The target is a Cryptic loci regulator 2 N-terminal domain-containing protein from Aureobasidium, or possibly one domain of it: MVHVLFRNKRVAVRDIDLSQITSLESDPQHRPSAKSKYIPVPDSVFLELLTSSFNNHETAGSMVAELNCDRVRFVGGLPPGFACYEAPPKDGRHDRYIYGHHESTRNSFHADKLFRSFSSFVPHVYWIICDQVVIGNLPRGCKCFHCVAQRTPAPVNA

The starting design is a 63-residue minibinder: MTTKERVDALMDKLVEEDGVNFKTEQERDNYIQASTYKILAEYPFGANELYNLIYDYMDEKGL

Here is the predicted structure of the unmutated complex.
Amino acid sequence: MVHVLFRNKRVAVRDIDLSQITSLESDPQHRPSAKSKYIPVPDSVFLELLTSSFNNHETAGSMVAELNCDRVRFVGGLPPGFACYEAPPKDGRHDRYIYGHHESTRNSFHADKLFRSFSSFVPHVYWIICDQVVIGNLPRGCKCFHCVAQRTPAPVNA
Amino acid sequence: MTTKERVDALMDKLVEEDGVNFKTEQERDNYIQASTYKILAEYPFGANELYNLIYDYMDEKGL
């Protein structure tokens, strides 16, 4: 636990190295097509974006309270089996996609379990952390869209 | 009419009704997720397919 000044207040920062979680469920074959023009995002940029997205997430207050800190900082390496790629710029945007959600390569393109933003990935990262640290505080299941959709039956068979 | 064309038509109506202007990535993500659930309540799409097609719509429209 490291204490730093943030907006003239002393804050407790928890360093988290997701690369140390060797038992996490992922799909290392879930990657862009070899024909894509997507460019790998460097690990340090990935960790920086994830740190920002986690601490600014709408549920950050409850997540950091459960982790007994004021903020998190992702250090070291990526969660095993996950990788981030940047799509070619479009309309001044640099879209970044996170690959590696478990059982992703078993689906068609439109059933793909791709994270199309860092903010959509944050609930999955929180689940990964909680699964390794505190089982009793584990949510009923991961709250990321793909995990929720997997647990929810198809809506209608008329 | 393709699944994409059906989703685009539904999203055209929702975006017009809601008058979207996202200030953050999280607002955009929340809208996409909410729109997915709203459409799933009325139409028999696959959840992941619909979610991805709504993201495609938002990207193509520059939203």

The binder meets the site with its second and third helices. Helix 2 lies against target His57, Glu58, Ser117, Ser119 and Phe145. Helix 3 runs from target Phe145 and His146, past the loop around His110, to Arg93, Asp95 and Arg116. All structures here are predicted, and every verdict on binding is computed from them rather than measured. Substitutions are always in the binder, and each mutant is made from and compared with the best design so far, called the reference.

Glu49→Gln with Leu53→Met is predicted to be very harmful. In the starting design, both helix 3 residues rest against target His110, and Glu49 also forms a backbone-to-backbone hydrogen bond with it. Neither replacement keeps a steady contact. Losing hold of this loop may explain the drop, though the two substitutions cannot be separated.

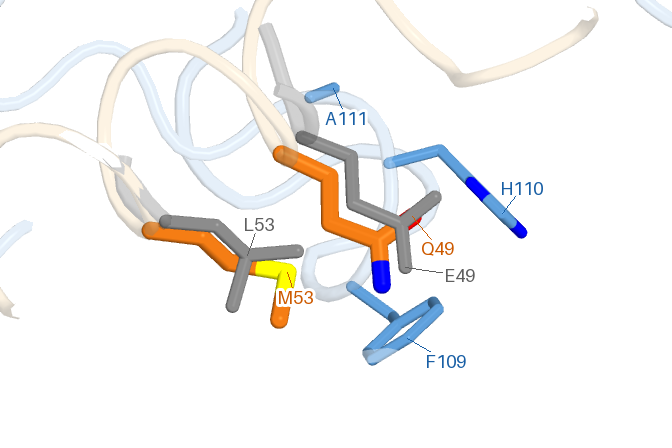
Glu49→Gln and Leu53→Met beside target Phe109, His110 and Ala111, with old side chains in gray, new ones in orange and target residues in blue. Dashes in these pictures mark polar contacts in a single prediction; some don't hold up in repeat predictions, and the text doesn't count them.

Tyr55→Trp with Asp59→Arg gives a better predicted binder. On helix 3, the larger ring at 55 keeps the contact with target Arg116 and extends to Ser117. Asp59 pairs with target Arg93 and Arg116 but sits near the like-charged Asp95. Arg59 instead forms a salt bridge with Asp95, lies against Lys90 and makes hydrogen bonds to Lys90 and the Pro88 backbone. Turning a repulsion into an attraction plausibly outweighs the lost salt bridges. This mutant becomes the reference.

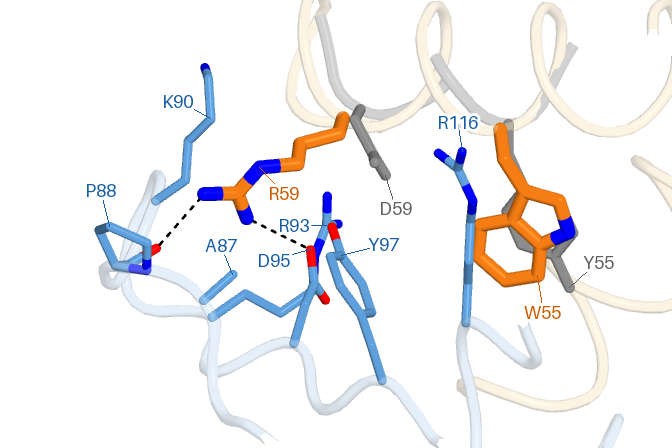
Asp59→Arg and Tyr55→Trp among target Pro88, Lys90, Arg93, Asp95 and Arg116.

The mutant carrying Asn30→His and Asp56→Asn is a poorer predicted binder. On helix 2, His30 preserves the hydrogen bond to target Glu58 and adds some packing. On helix 3, neutral Asn56 gives up the salt bridge to target Arg116 and only grazes it and Phe109. The lost charge is a possible cause, even though binder Asn52 gains contact with Arg116.

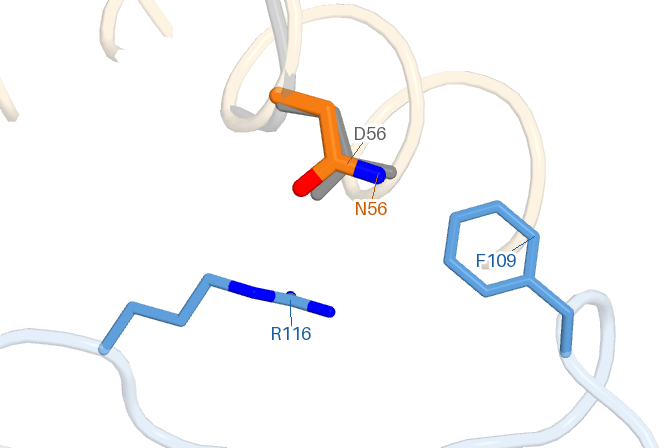
Asp56→Asn near target Phe109 and Arg116.

Glu27→Ala with Trp55→Tyr is predicted to be harmless, with no clear gain. Position 27, on helix 2, has no steady target contact in either form. Tyr55 loses target Ser117 but still lies against Arg116. Since tyrosine serves about as well here, the earlier improvement probably owes more to Arg59 than to Trp55. The reference is unchanged.

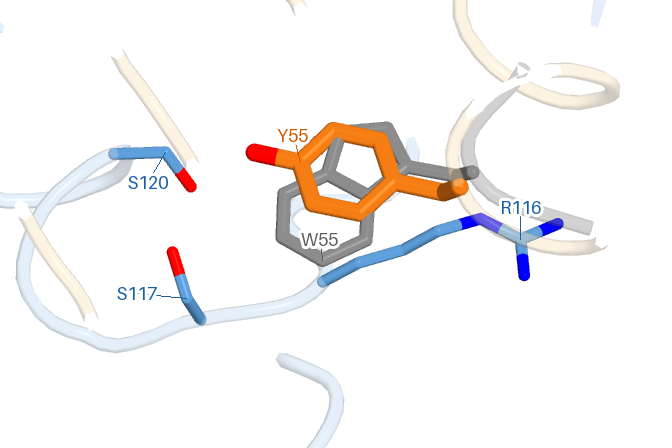
Trp55→Tyr beside target Arg116, Ser117 and Ser120.

Together, Gly46→Asp and Asn48→His are predicted to be helpful. Asp46, in the loop before helix 3, just brushes target Ala111, where glycine makes no steady contact. His48 retains the hydrogen bond from Asn48 to target His146, and its ring also fits against Ala111, Lys113 and His146. This added packing is the likelier source of the gain, although neither substitution is tested alone. Both are carried forward in the new reference.

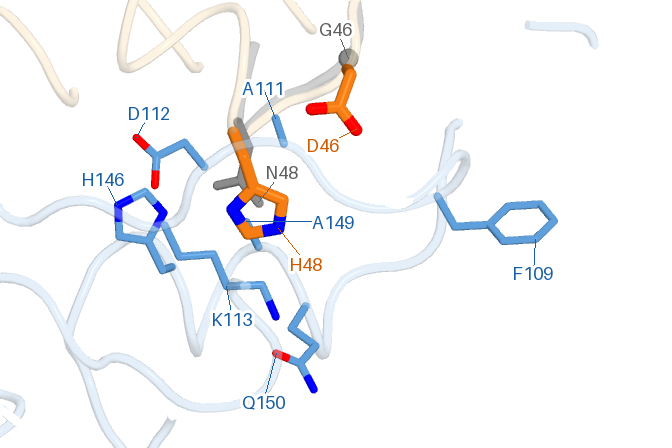
Asn48→His and Gly46→Asp with target Ala111, Lys113 and His146.

A poorer predicted binder results from Ala41→Gly with Glu60→Asp. Position 41 makes no steady target contact, and position 60 only skims target Lys90 before and after, so the contacts do not explain the result. Both positions are helical, and glycine and aspartate favor helices less than the residues they replace, which may matter.

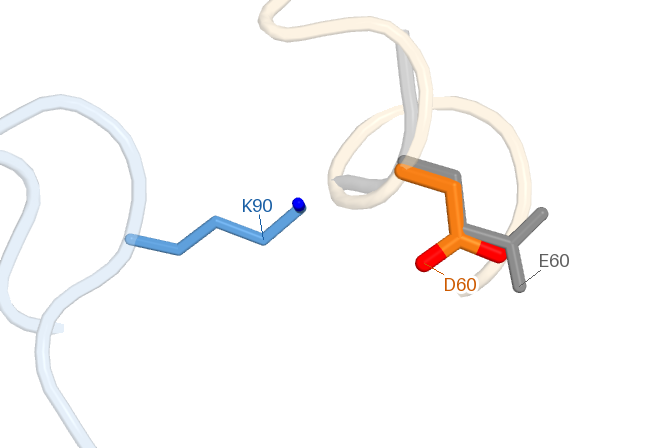
Glu60→Asp near target Lys90.

Asp29→Glu with Asp56→Thr leaves predicted binding about the same. Asp29, on helix 2, hydrogen-bonds to target Ser117, Ser119 and the Ser120 backbone. The longer glutamate keeps the bond to Ser117 and leans against Ser119 and Ser120. Thr56 loses the salt bridge to target Arg116, while binder Glu25, Gln26 and Asn52 pick up contacts. That bridge is therefore dispensable in this setting, perhaps because the gains offset it. The mutant is not adopted.

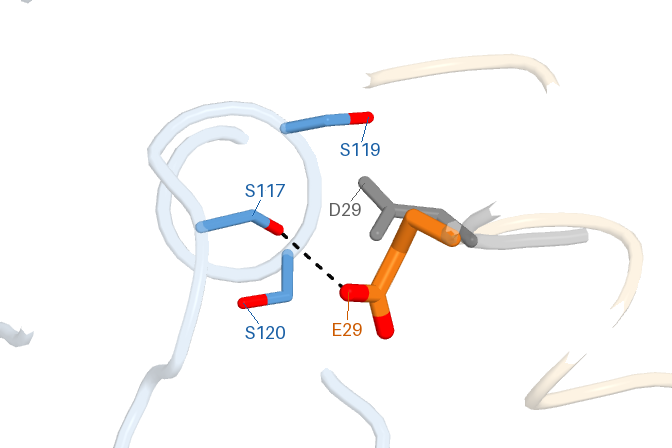
Asp29→Glu beside target Ser117, Ser119 and Ser120.

Glu49→Leu combined with Asp56→Arg is a far poorer predicted binder. The complex cannot be modelled with confidence, so the new contacts are unknown. Glu49 has no steady contact in the current reference, whereas Asp56 pairs with target Arg116. An arginine at 56 would face a like charge, which could account for the loss, but a role for Leu49 is not excluded.

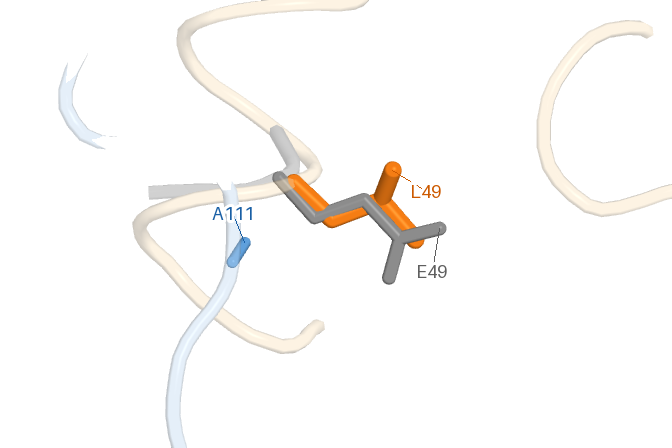
Glu49→Leu near target Ala111, with the mutant laid onto the reference pose.

Asn30→Ser and Asp56→Asn are predicted to be strongly harmful as a pair. The short serine hardly reaches target Glu58 and loses the hydrogen bond, while Asn56 has no steady contact. Binder Trp55 also slips off target Ser117. Weakening both helices at once may be more than the new contacts from binder Gln26, Glu49 and Asn52 can repay.

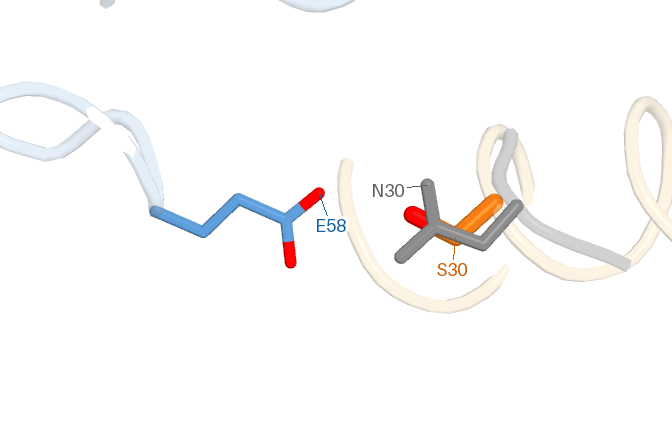
Asn30→Ser beside target Glu58.

Asn30→Asp with Trp55→Tyr is predicted to be harmless. Asp30 trades the hydrogen bond to target Glu58 for an adjacent like charge, and Tyr55 again keeps only Arg116. Binder Gln26 gains a hydrogen bond to target His57, which may compensate. The bond from position 30 thus appears not to be essential by itself. With no gain, the reference stays.

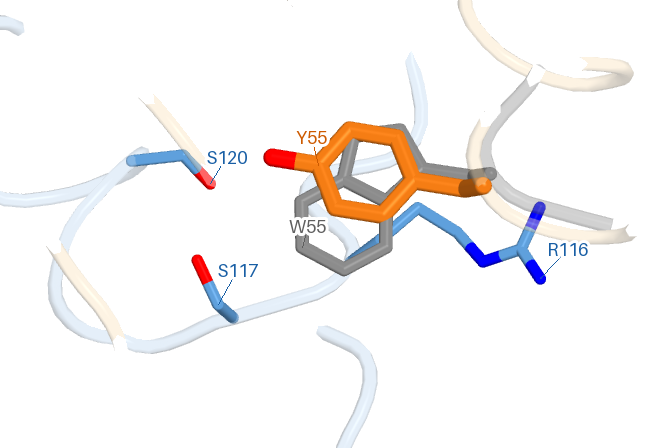
Trp55→Tyr against target Arg116, Ser117 and Ser120.

With Gln33→Asp and Ala47→Val, the design is a much poorer predicted binder, and no reliable placement on the target emerges. In the reference, Gln33 on helix 2 lies against target Phe145, and Ala47 on helix 3 lightly touches Phe145 and Ala149. A short, charged aspartate is probably ill suited to covering an aromatic ring, and a branched valine may crowd the same patch. Either could be responsible.

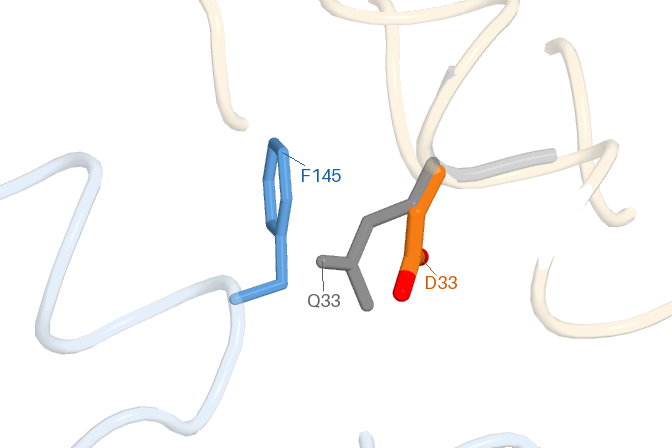
Gln33→Asp beside target Phe145, with the mutant superimposed on the reference pose.

His48→Asn with Tyr51→Arg is predicted to be very harmful, and the binding pose becomes uncertain. The reference uses His48 against target Ala111, Lys113 and His146, and Tyr51, a turn further along helix 3, against Phe145 and His146. Earlier references hold their pose with Asn48, so suspicion falls mainly on Arg51. It would replace an aromatic contact with a positive charge near target Lys113 and Arg116.

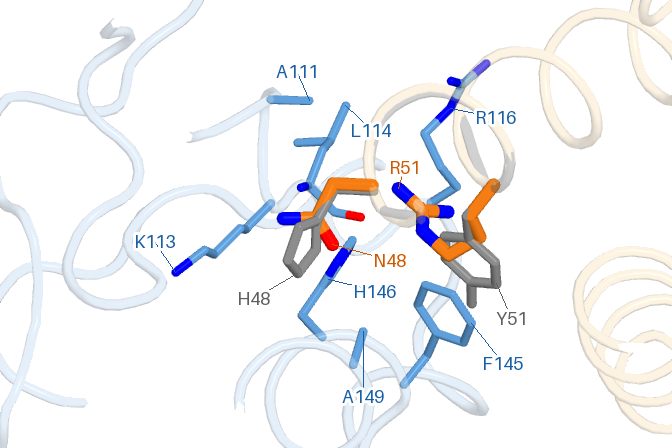
His48→Asn and Tyr51→Arg among target Lys113, Arg116, Phe145 and His146, laid onto the reference pose.

The combination of Asp56→Tyr and Met58→Tyr yields a far poorer predicted binder. Tyr56 gives up the salt bridge to target Arg116 and finds no steady partner, while position 58 remains in marginal contact with target Arg93. Binder Trp55 shifts from target Ser117 to Asp95. Because the Thr56 mutant tolerates losing the bridge, the added bulk on helix 3 may contribute.

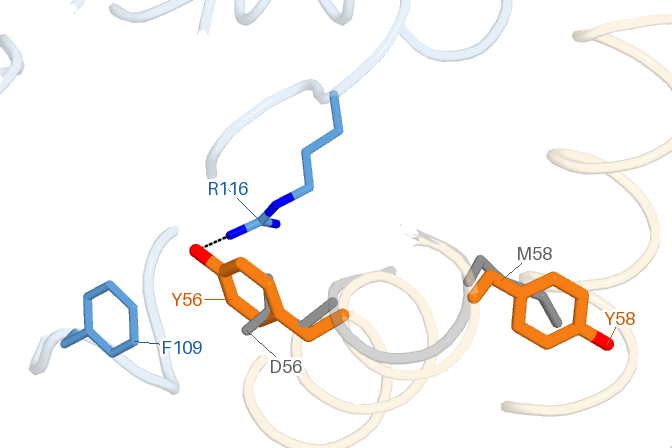
Asp56→Tyr and Met58→Tyr, drawn with target Phe109 and Arg116.

His48→Tyr with Trp55→Tyr is predicted to be harmful. Tyr48 keeps the histidine's packing partners, adds target Ala149 and hydrogen-bonds to the backbone of target His146 and Gln150, in place of the original bond to His146. Tyr55 again loses target Ser117, but it is tolerated in earlier mutants, which points to position 48. More extensive contact does not mean a better prediction here, and the smaller histidine may simply fit better.

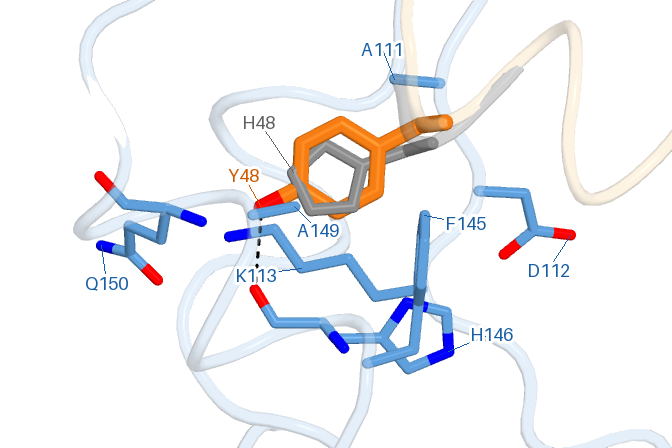
His48→Tyr among target Ala111, Lys113, His146, Ala149 and Gln150.

Predicted binding is essentially unchanged by Trp55→Tyr with Leu63→Arg. Tyr55 still rests on target Arg116. The binder's terminal residue hydrogen-bonds to target Arg93 through its own backbone, so the bond survives the change of side chain. Neither substitution is carried forward.

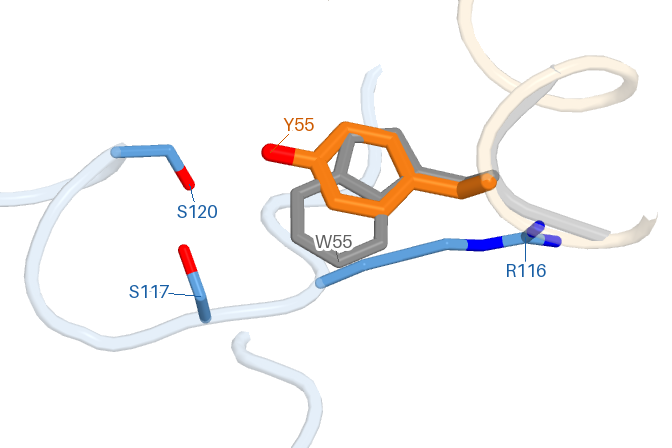
Trp55→Tyr with target Arg116, Ser117 and Ser120.

Tyr51→Phe with Asn52→Trp makes a much poorer predicted binder, for which no dependable complex is obtained. Phenylalanine keeps the ring that meets target Phe145 and His146, removing only a hydroxyl. Asn52 hydrogen-bonds to the target Asp112 backbone and, through its own backbone, to Arg116. Forcing tryptophan into this close polar contact seems the more disruptive change, though it is not isolated.

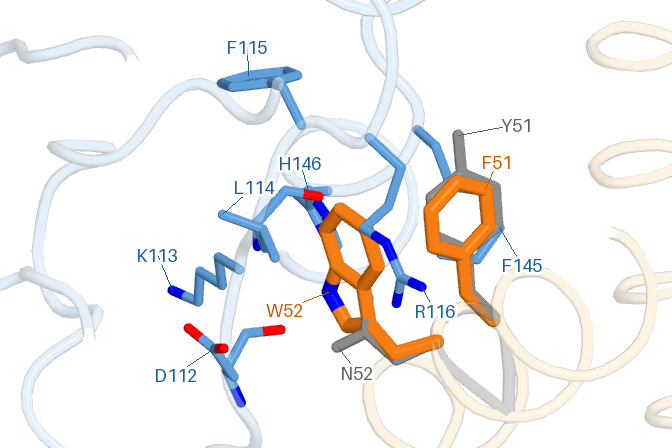
Tyr51→Phe and Asn52→Trp beside target Asp112, Arg116, Phe145 and His146, superimposed on the reference pose.

Tyr37→Phe with His48→Lys is predicted to be severely harmful. On helix 2, Phe37 keeps target Phe145 and adds Val148 and Ala149. Lys48, however, retains only target Ala111, losing the packing with Lys113 and His146 and the hydrogen bond to His146. These losses, with a positive charge introduced near Lys113, make Lys48 the more probable cause.

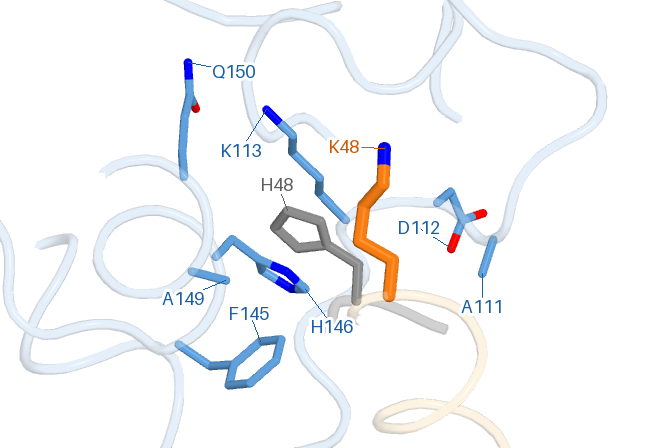
His48→Lys among target Ala111, Lys113 and His146.

Glu49→Lys with Glu60→Arg is a poorer predicted binder. Neither helix 3 position changes its own contacts: 49 has no steady partner, and 60 remains at the fringe of target Lys90. Elsewhere, binder Asp56 loses its salt bridge to target Arg116 and Trp55 loses Ser117, while Asn52 gains contact with Arg116. Swapping acids for bases may be unfavorable near a surface rich in lysine and arginine.

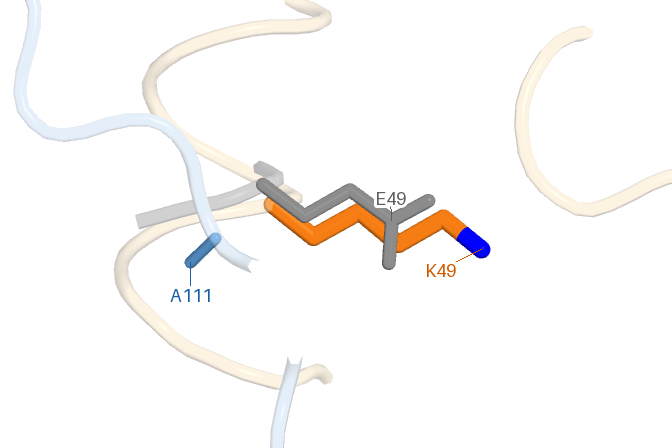
Glu49→Lys near target Ala111.

The best design overall carries Gly46→Asp, Asn48→His, Tyr55→Trp and Asp59→Arg. It is a better predicted binder than the start, and its interface is modelled with confidence: MTTKERVDALMDKLVEEDGVNFKTEQERDNYIQASTYKILAEYPFDAHELYNLIWDYMREKGL

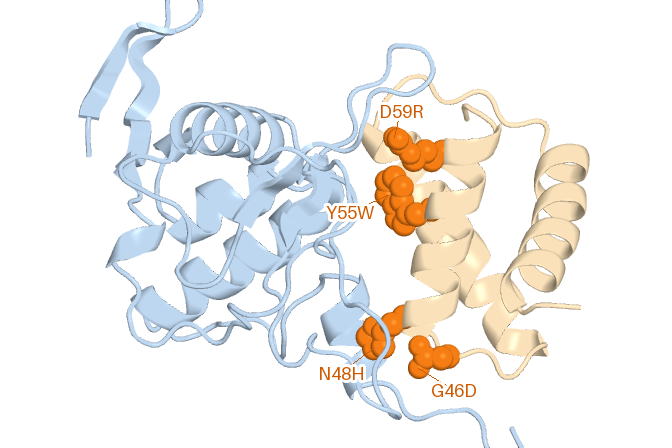
The whole final complex, with the target in pale blue, the binder in pale orange and side chains that differ from the start as orange spheres.

The predictions favor a binder that covers target Phe145 and His146 with uncharged, largely aromatic side chains: Gln33, Thr36, Tyr37 and Tyr51, with histidine preferred at 48. Further along helix 3, they favor a small polar residue at 52 for the target loop backbone, tryptophan or tyrosine at 55 against target Arg116, and arginine at 59 to pair with target Asp95. Aspartate at 56 is the safest partner for Arg116, although threonine is tolerated alongside Glu29. On helix 2, an acid at 29 suits the target's serine cluster, and Glu25, Gln26 and Asn30 supply further polar contacts. Positions 27 and 63 appear permissive.

Because the substitutions come in pairs, the warnings are inferences. The predictions disfavor charge at 33 and 51, lysine or tyrosine at 48, bulk at 52 and 56, and glycine within helix 2. They also disfavor added positive charge along helix 3 unless, as at 59, an acidic target residue is there to meet it.